The target was an SsgA family sporulation/cell division regulator from Nocardioides.

Target sequence: MLNDGESRSTSQQIDHQISQDIVLRCVDADGRTMALTTTFGYAPSDPFAVTATFRTAWREVVWTFARELLSQGQNEPAGDGDVHIWPCLDAEGRAIVIIELASPDGELLVQAPARDVSAFLGRTHALVPNGTESAHIDVDDLIDQLLAI

Starting minibinder sequence: SKRYLFEYKVELPKGAKLDVKEYENAVAELKGDELTVTVKFEDDDSYLILIKAKSKGKRYALPININNGNVNAQLIFESKIISSEKSSLKELN

Nothing was measured in a lab: the structures were predicted, and each effect was judged from the computed interface.

The first mutant combined Y47N with N70K and outperformed the starting design in silico. On the binder's fourth strand, Y47 had rested against target G31 and R32, and the smaller asparagine kept only G31. On the sixth strand, K70 reached target A91, where N70 had made no lasting contact. The pose also shifted: binder K21 and S46 gained hydrogen bonds to the target's A29 backbone and T33, and binder L48 met target L109, while binder D45 lost its packing with target R32 and binder R59 its hold on target W86 and E100. Neither substitution could be credited alone, and both were carried forward.

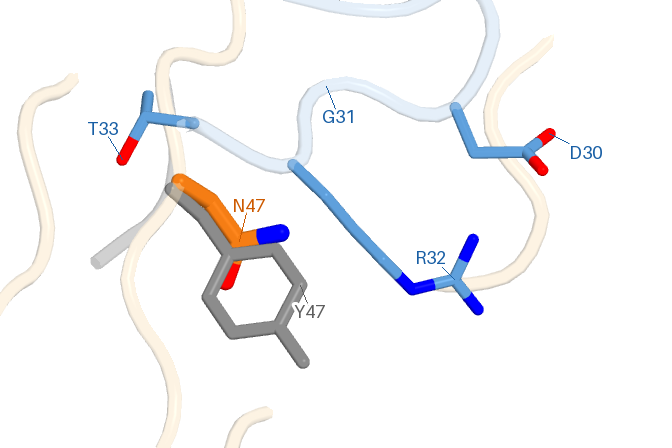
Y47N beside target G31 and R32, with the old side chain in gray, the new one in orange and target residues in blue. These views use one predicted model apiece and draw its polar contacts as dashes; the discussion ignores those that don't recur across predictions.

I49F, also on the fourth strand, performed about level with the best design so far. The isoleucine had only grazed target D30, whereas the phenylalanine lay against target G31. Binder N72 and I76 lost their packing with target L89 and C88, which may have cancelled any gain, and the substitution was not kept.

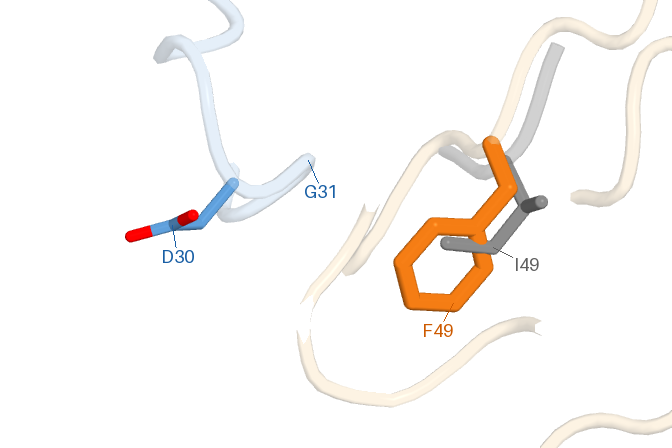
I49F near target D30 and G31.

Pairing E24D with V71M gave a mutant that underperformed by a wide margin. Binder E24, in a loop, had sat near the like charge of target D30, and the shorter aspartate made no consistent contact. Binder position 71 brushed target A91 with either side chain. Elsewhere, binder Y23 came away from target D30 and binder Q74 engaged target L89, but these exchanges did not explain so large a drop.

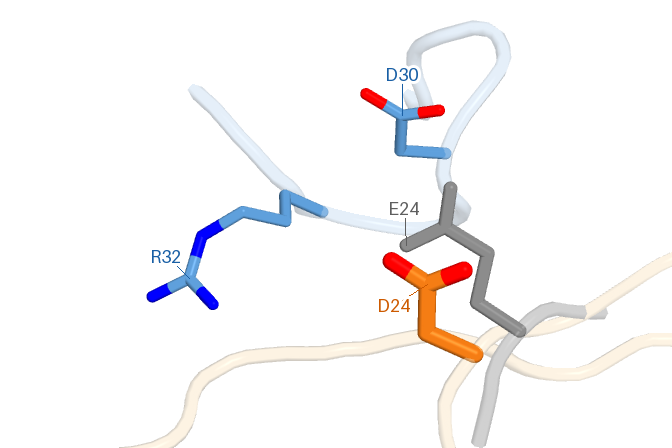
E24D with target D30 and R32.

The E24F and N72V mutant also underperformed heavily, and the binder could no longer be placed reliably on the target. On the sixth strand, N72 had leaned on target L89 and A91. Both substitutions replaced a polar side chain with a hydrophobic one, but their effects could not be separated.

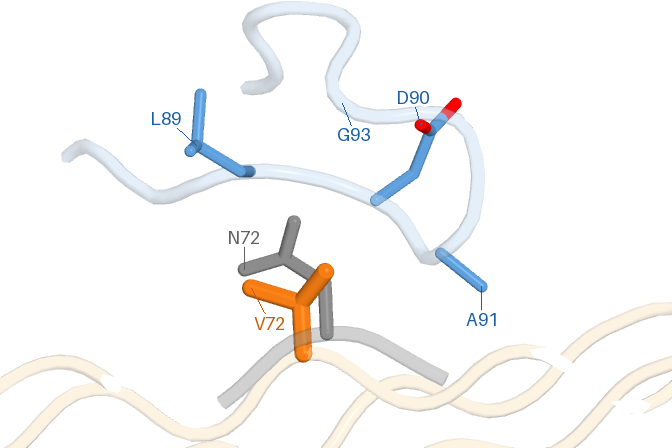
N72V with target L89, D90, A91 and G93.

With E24N and P63Y, the design greatly underperformed in silico. Locally the contacts looked attractive: binder N24 hydrogen-bonded to target D30, and Y63, on the binder's fifth strand, to target W86. However, the proline had nestled against target C88 and I98, and the tyrosine traded I98 for W86, while binder K21 lost its bond to the target A29 backbone. The large ring may have been a poor fit, though the loop substitution could equally have been responsible.

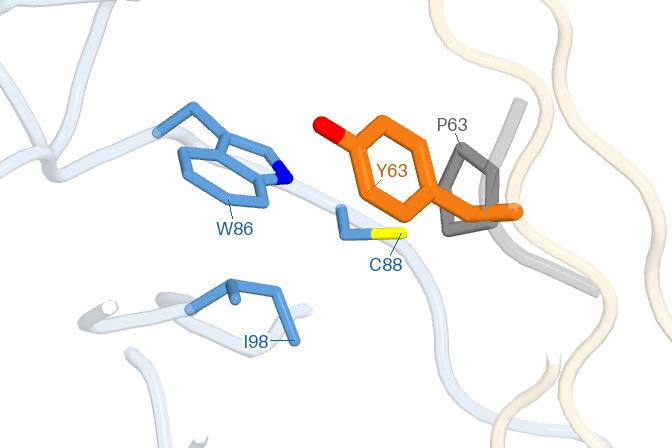
P63Y among target W86, C88 and I98.

R59P together with N68T underperformed severely and left the binding mode uncertain. Binder R59 had made only glancing contact with target G79, H84 and W86, as had binder N68 with target E92. Proline lacks the amide hydrogen used in strand pairing, so disruption of the binder's fifth strand was a plausible cause, although it was not isolated.

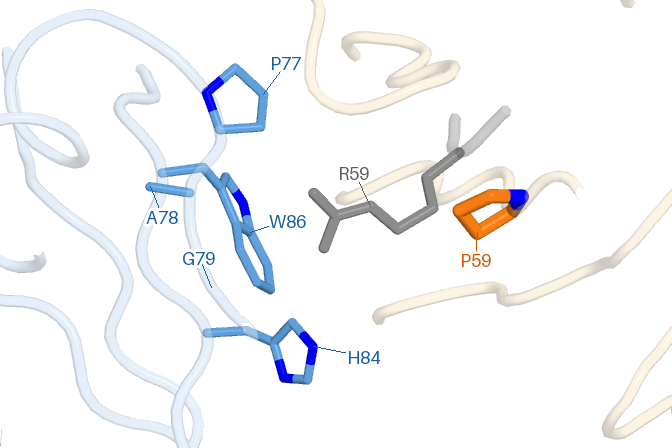
R59P near target G79, H84 and W86.

The next mutant, N25K with S46Q, underperformed the best design so far. Binder S46, on the fourth strand, had hydrogen-bonded to target T33 through both backbone and side chain. Glutamine preserved the bond between the backbones but gave up the others and bonded to target R25 instead. In the binder loop, K25 lost the asparagine's faint contact with target D30. A short hydroxyl side chain may have suited this strand pairing better, with the caveat that two positions changed.

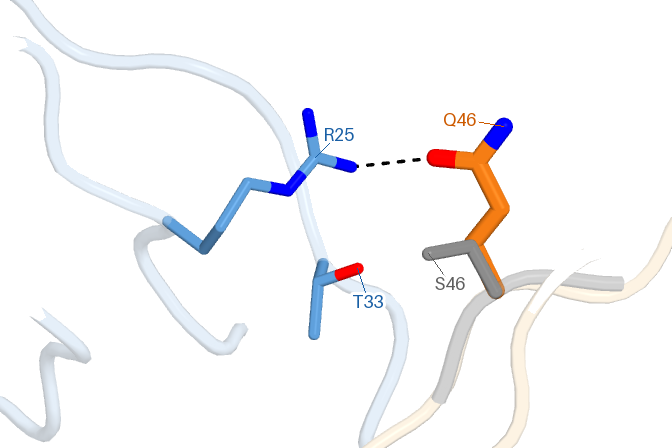
S46Q with target R25 and T33.

K52G on its own underperformed by a large margin. The lysine, on the binder's fourth strand, had formed a salt bridge with target E100, and glycine offered nothing in its place. Binder R59 took up a bridge to the same glutamate without rescuing the design. This suggested that the placement of the charge mattered, or that a flexible glycine weakened the strand.

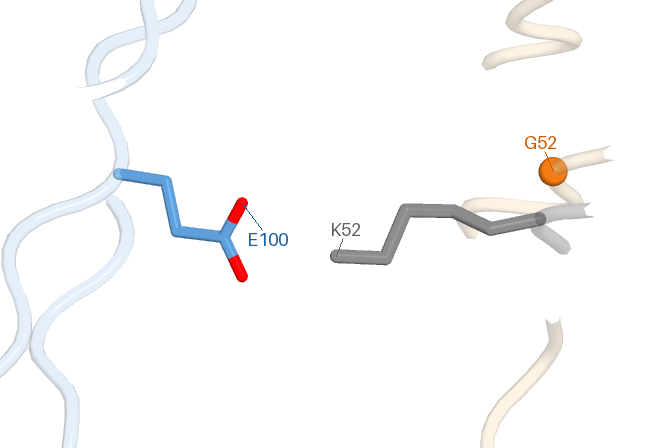
K52G opposite target E100.

Another single substitution, E24I, strongly underperformed in silico. It removed the like charge beside target D30, which the isoleucine only skimmed. Binder N72 gained a hydrogen bond to the target D90 backbone, and binder I76 lost target C88. These small changes did not account for the result; perhaps the loop tolerated a branched hydrophobic residue poorly.

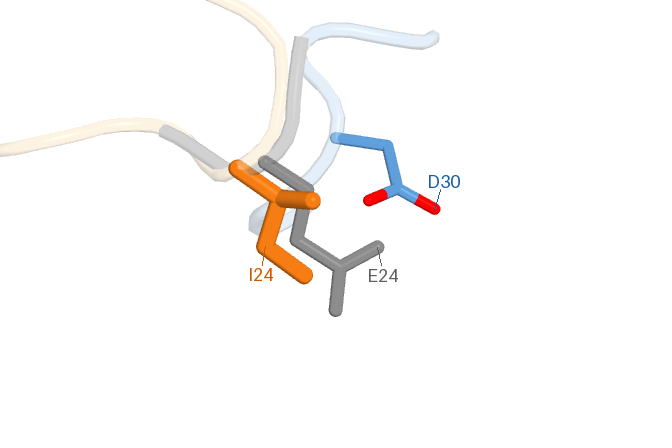
E24I near target D30, with the old binder laid onto the new pose.

N65K, on the fifth strand, underperformed drastically. The asparagine had hydrogen-bonded to both the target L89 backbone and target Q111 while fitting against target D90 and A91. With lysine, no dependable pose emerged. A compact amide can both donate and accept hydrogen bonds, and a long, charged donor probably could not reproduce that arrangement.

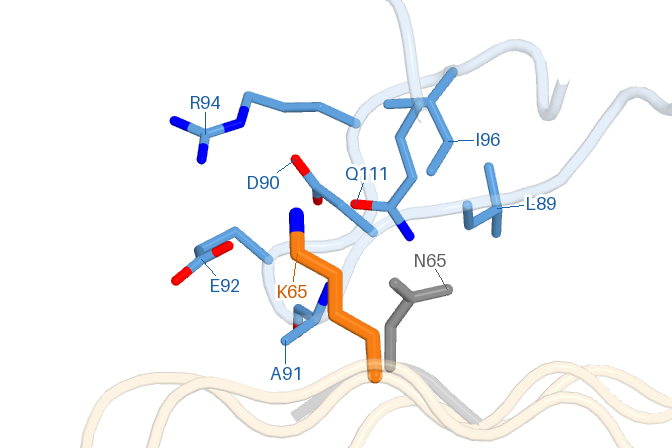
N65K laid onto the earlier design's pose, with target L89, D90, A91 and Q111.

Combining E24A and I76V left performance essentially unchanged, and neither was kept. Alanine removed the charge near target D30 and made no regular contact of its own. In another binder loop, V76 retained target P77 and exchanged target C88 for W86. Unless opposing effects cancelled, both positions tolerated these smaller side chains.

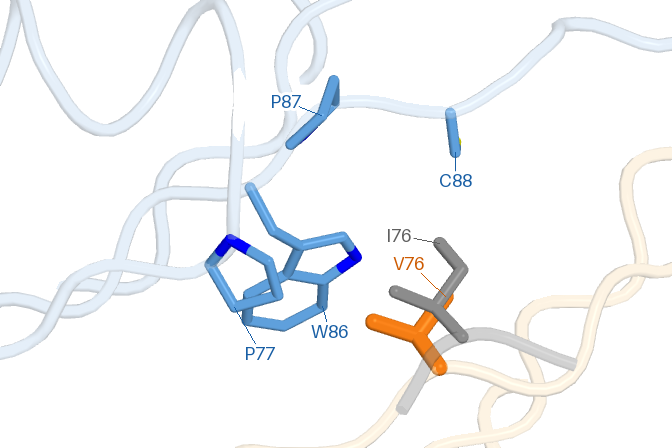
I76V with target P77, W86 and C88.

The mutant carrying E24K and N65Y substantially underperformed the best design so far, with no trustworthy placement of the binder. Tyrosine removed the amide that had linked binder position 65 to target L89 and Q111, and added considerable bulk. The resemblance to N65K pointed to that position, though this pair alone could not clear E24K.

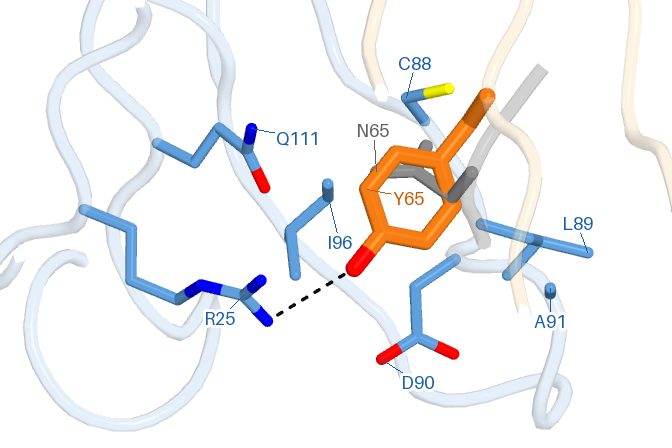
N65Y with target L89, D90, A91 and Q111.

F77G, in a binder loop, outperformed the best design so far and was carried forward. The phenylalanine had had no stable partner on the target, and the glycine only just reached target P77, while binder R59 settled against target H84. The benefit was probably indirect: shedding a bulky ring or loosening the loop may have let neighboring residues sit better.

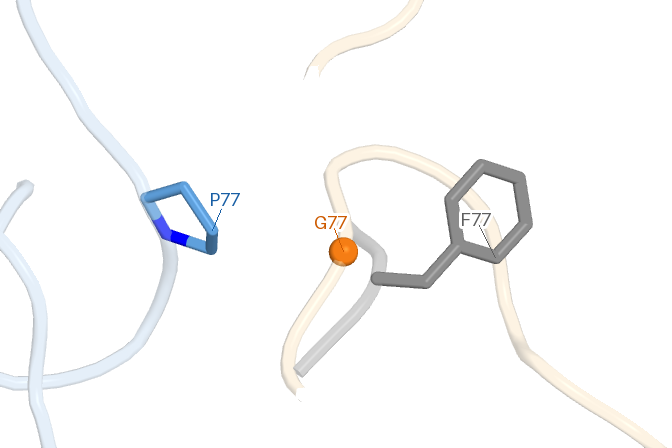
F77G beside target P77.

On that background, N47L with S79D outperformed in silico and became the best design so far. Binder N47 had hydrogen-bonded to the target G31 backbone; leucine gave up that bond but lay against both G31 and R32, whose aliphatic stretch can accommodate a nonpolar neighbor. Binder L50 also gained target I98, and binder R59 gained target W86. Binder loop position 79 had no persistent contact before or after, making the leucine the likelier contributor, though it was not tested alone.

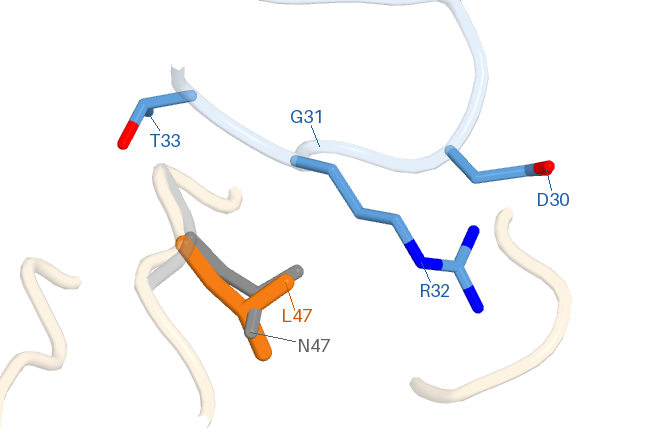
N47L alongside target G31 and R32.

E22V came out about even with the best design so far and was not retained. Glutamate and valine both made only marginal contact with target A29, consistent with a binder loop position at the fringe of the interface.

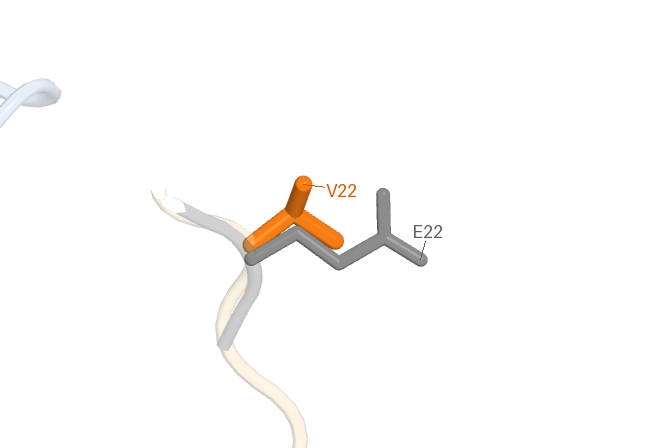
E22V, with no target residue close enough to be drawn.

With E78Y, the design underperformed in silico. The tyrosine turned this binder loop position's light contact with target P77 into real packing, but binder K52 no longer lay against target E100, nor binder R59 against target W86. A gain at the edge seemed to have come at the expense of more useful contacts on the strands.

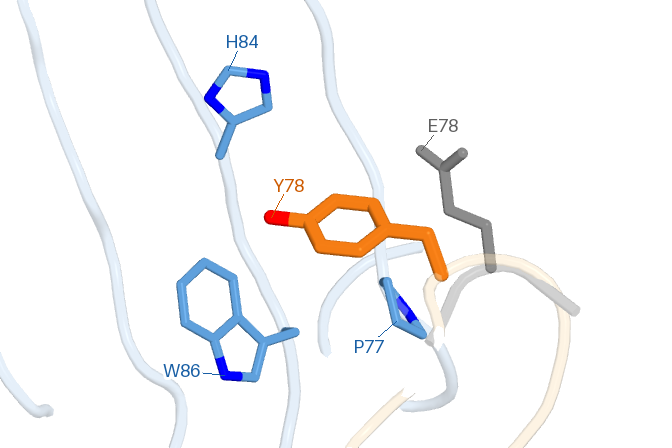
E78Y with target P77, H84 and W86.

R59K and N67E, both on the fifth strand, together underperformed the best design so far. The arginine had stretched across target H84 and W86, whereas lysine only hydrogen-bonded to H84. Binder N67 had hydrogen-bonded to target E92, and glutamate lost that bond while bringing a like charge nearby. Binder K70 gained a salt bridge with target E92, but binder L50 and K52 lost packing with target I98 and E100. Either substitution could have caused the decline.

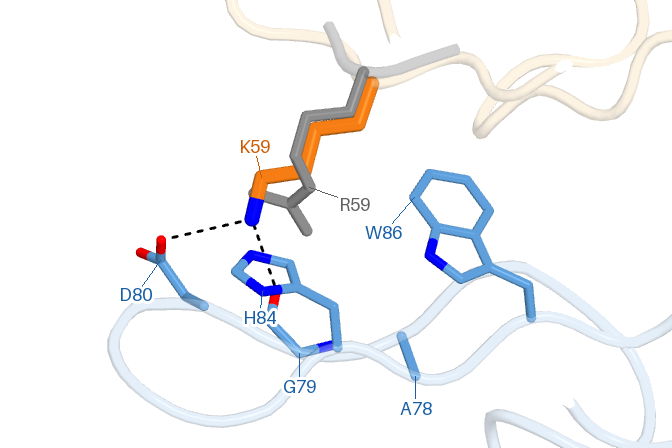
R59K near target D80, H84 and W86.

E24K, this time alone, roughly matched the best design so far and was not adopted. Lysine stayed against target D30 and replaced the like-charge pairing with a salt bridge, which may have been worth little in a solvated loop. Although the background had changed, this supported N65Y as the main liability in the earlier pair.

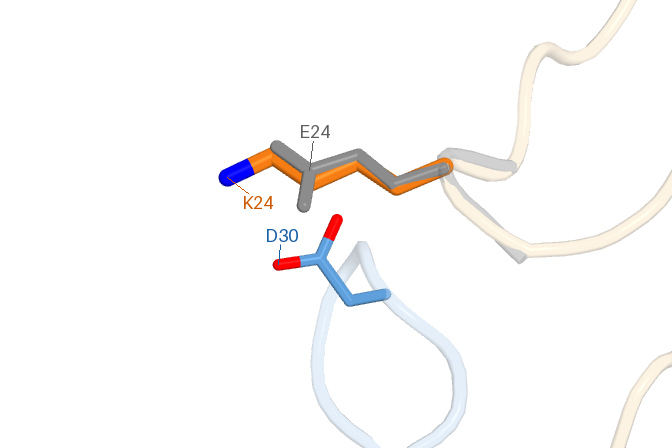
E24K beside target D30.

The best design overall came from the N47L and S79D mutant. It differed from the start by Y47L, N70K, F77G and S79D, far outperformed it in silico, and had a confidently predicted interface.

Final sequence: SKRYLFEYKVELPKGAKLDVKEYENAVAELKGDELTVTVKFEDDDSLLILIKAKSKGKRYALPININNGKVNAQLIGEDKIISSEKSSLKELN

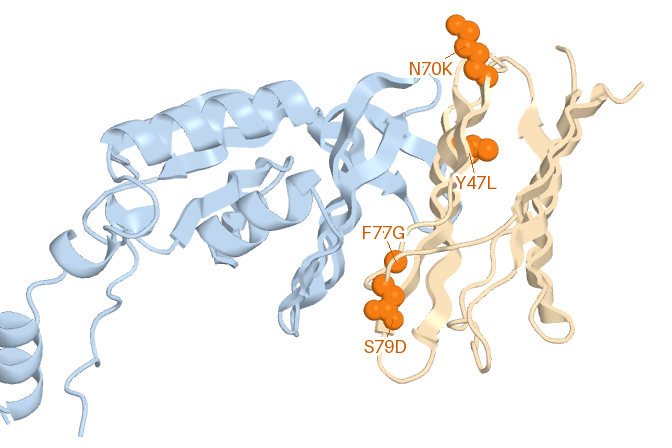
The final complex, with the target in pale blue, the binder in pale orange and side chains that differ from the start as orange spheres.

Taken together, the predictions favored a binder whose fourth strand paired with the target backbone at G31 and T33, through binder L48 and a small polar S46. Leucines suited that strand, with binder L47 against target G31 and R32, and binder L48 and L50 covering the hydrophobic patch of target V27, I98 and L109. Beside them, the favored binder had a lysine at 52 for target E100, an arginine at 59 across target H84 and W86, and a compact proline at 63 against target C88 and I98. Neutral amides at binder 65 and 67 supplied hydrogen bonds to target L89, Q111 and E92, while binder K70 and N72 met target A91. In the following binder loop, an aliphatic residue at 76 and glycine at 77 fared well.

The clearest things to avoid in the binder were lysine in place of N65, glycine at 52, isoleucine at 24 and tyrosine at 78. Paired substitutions also cast doubt on proline at 59 and large rings at 63 or 65. Relieving the like charge near target D30 brought no computed benefit, and the predictions generally favored preserving the strand contacts over adding new ones at the rim.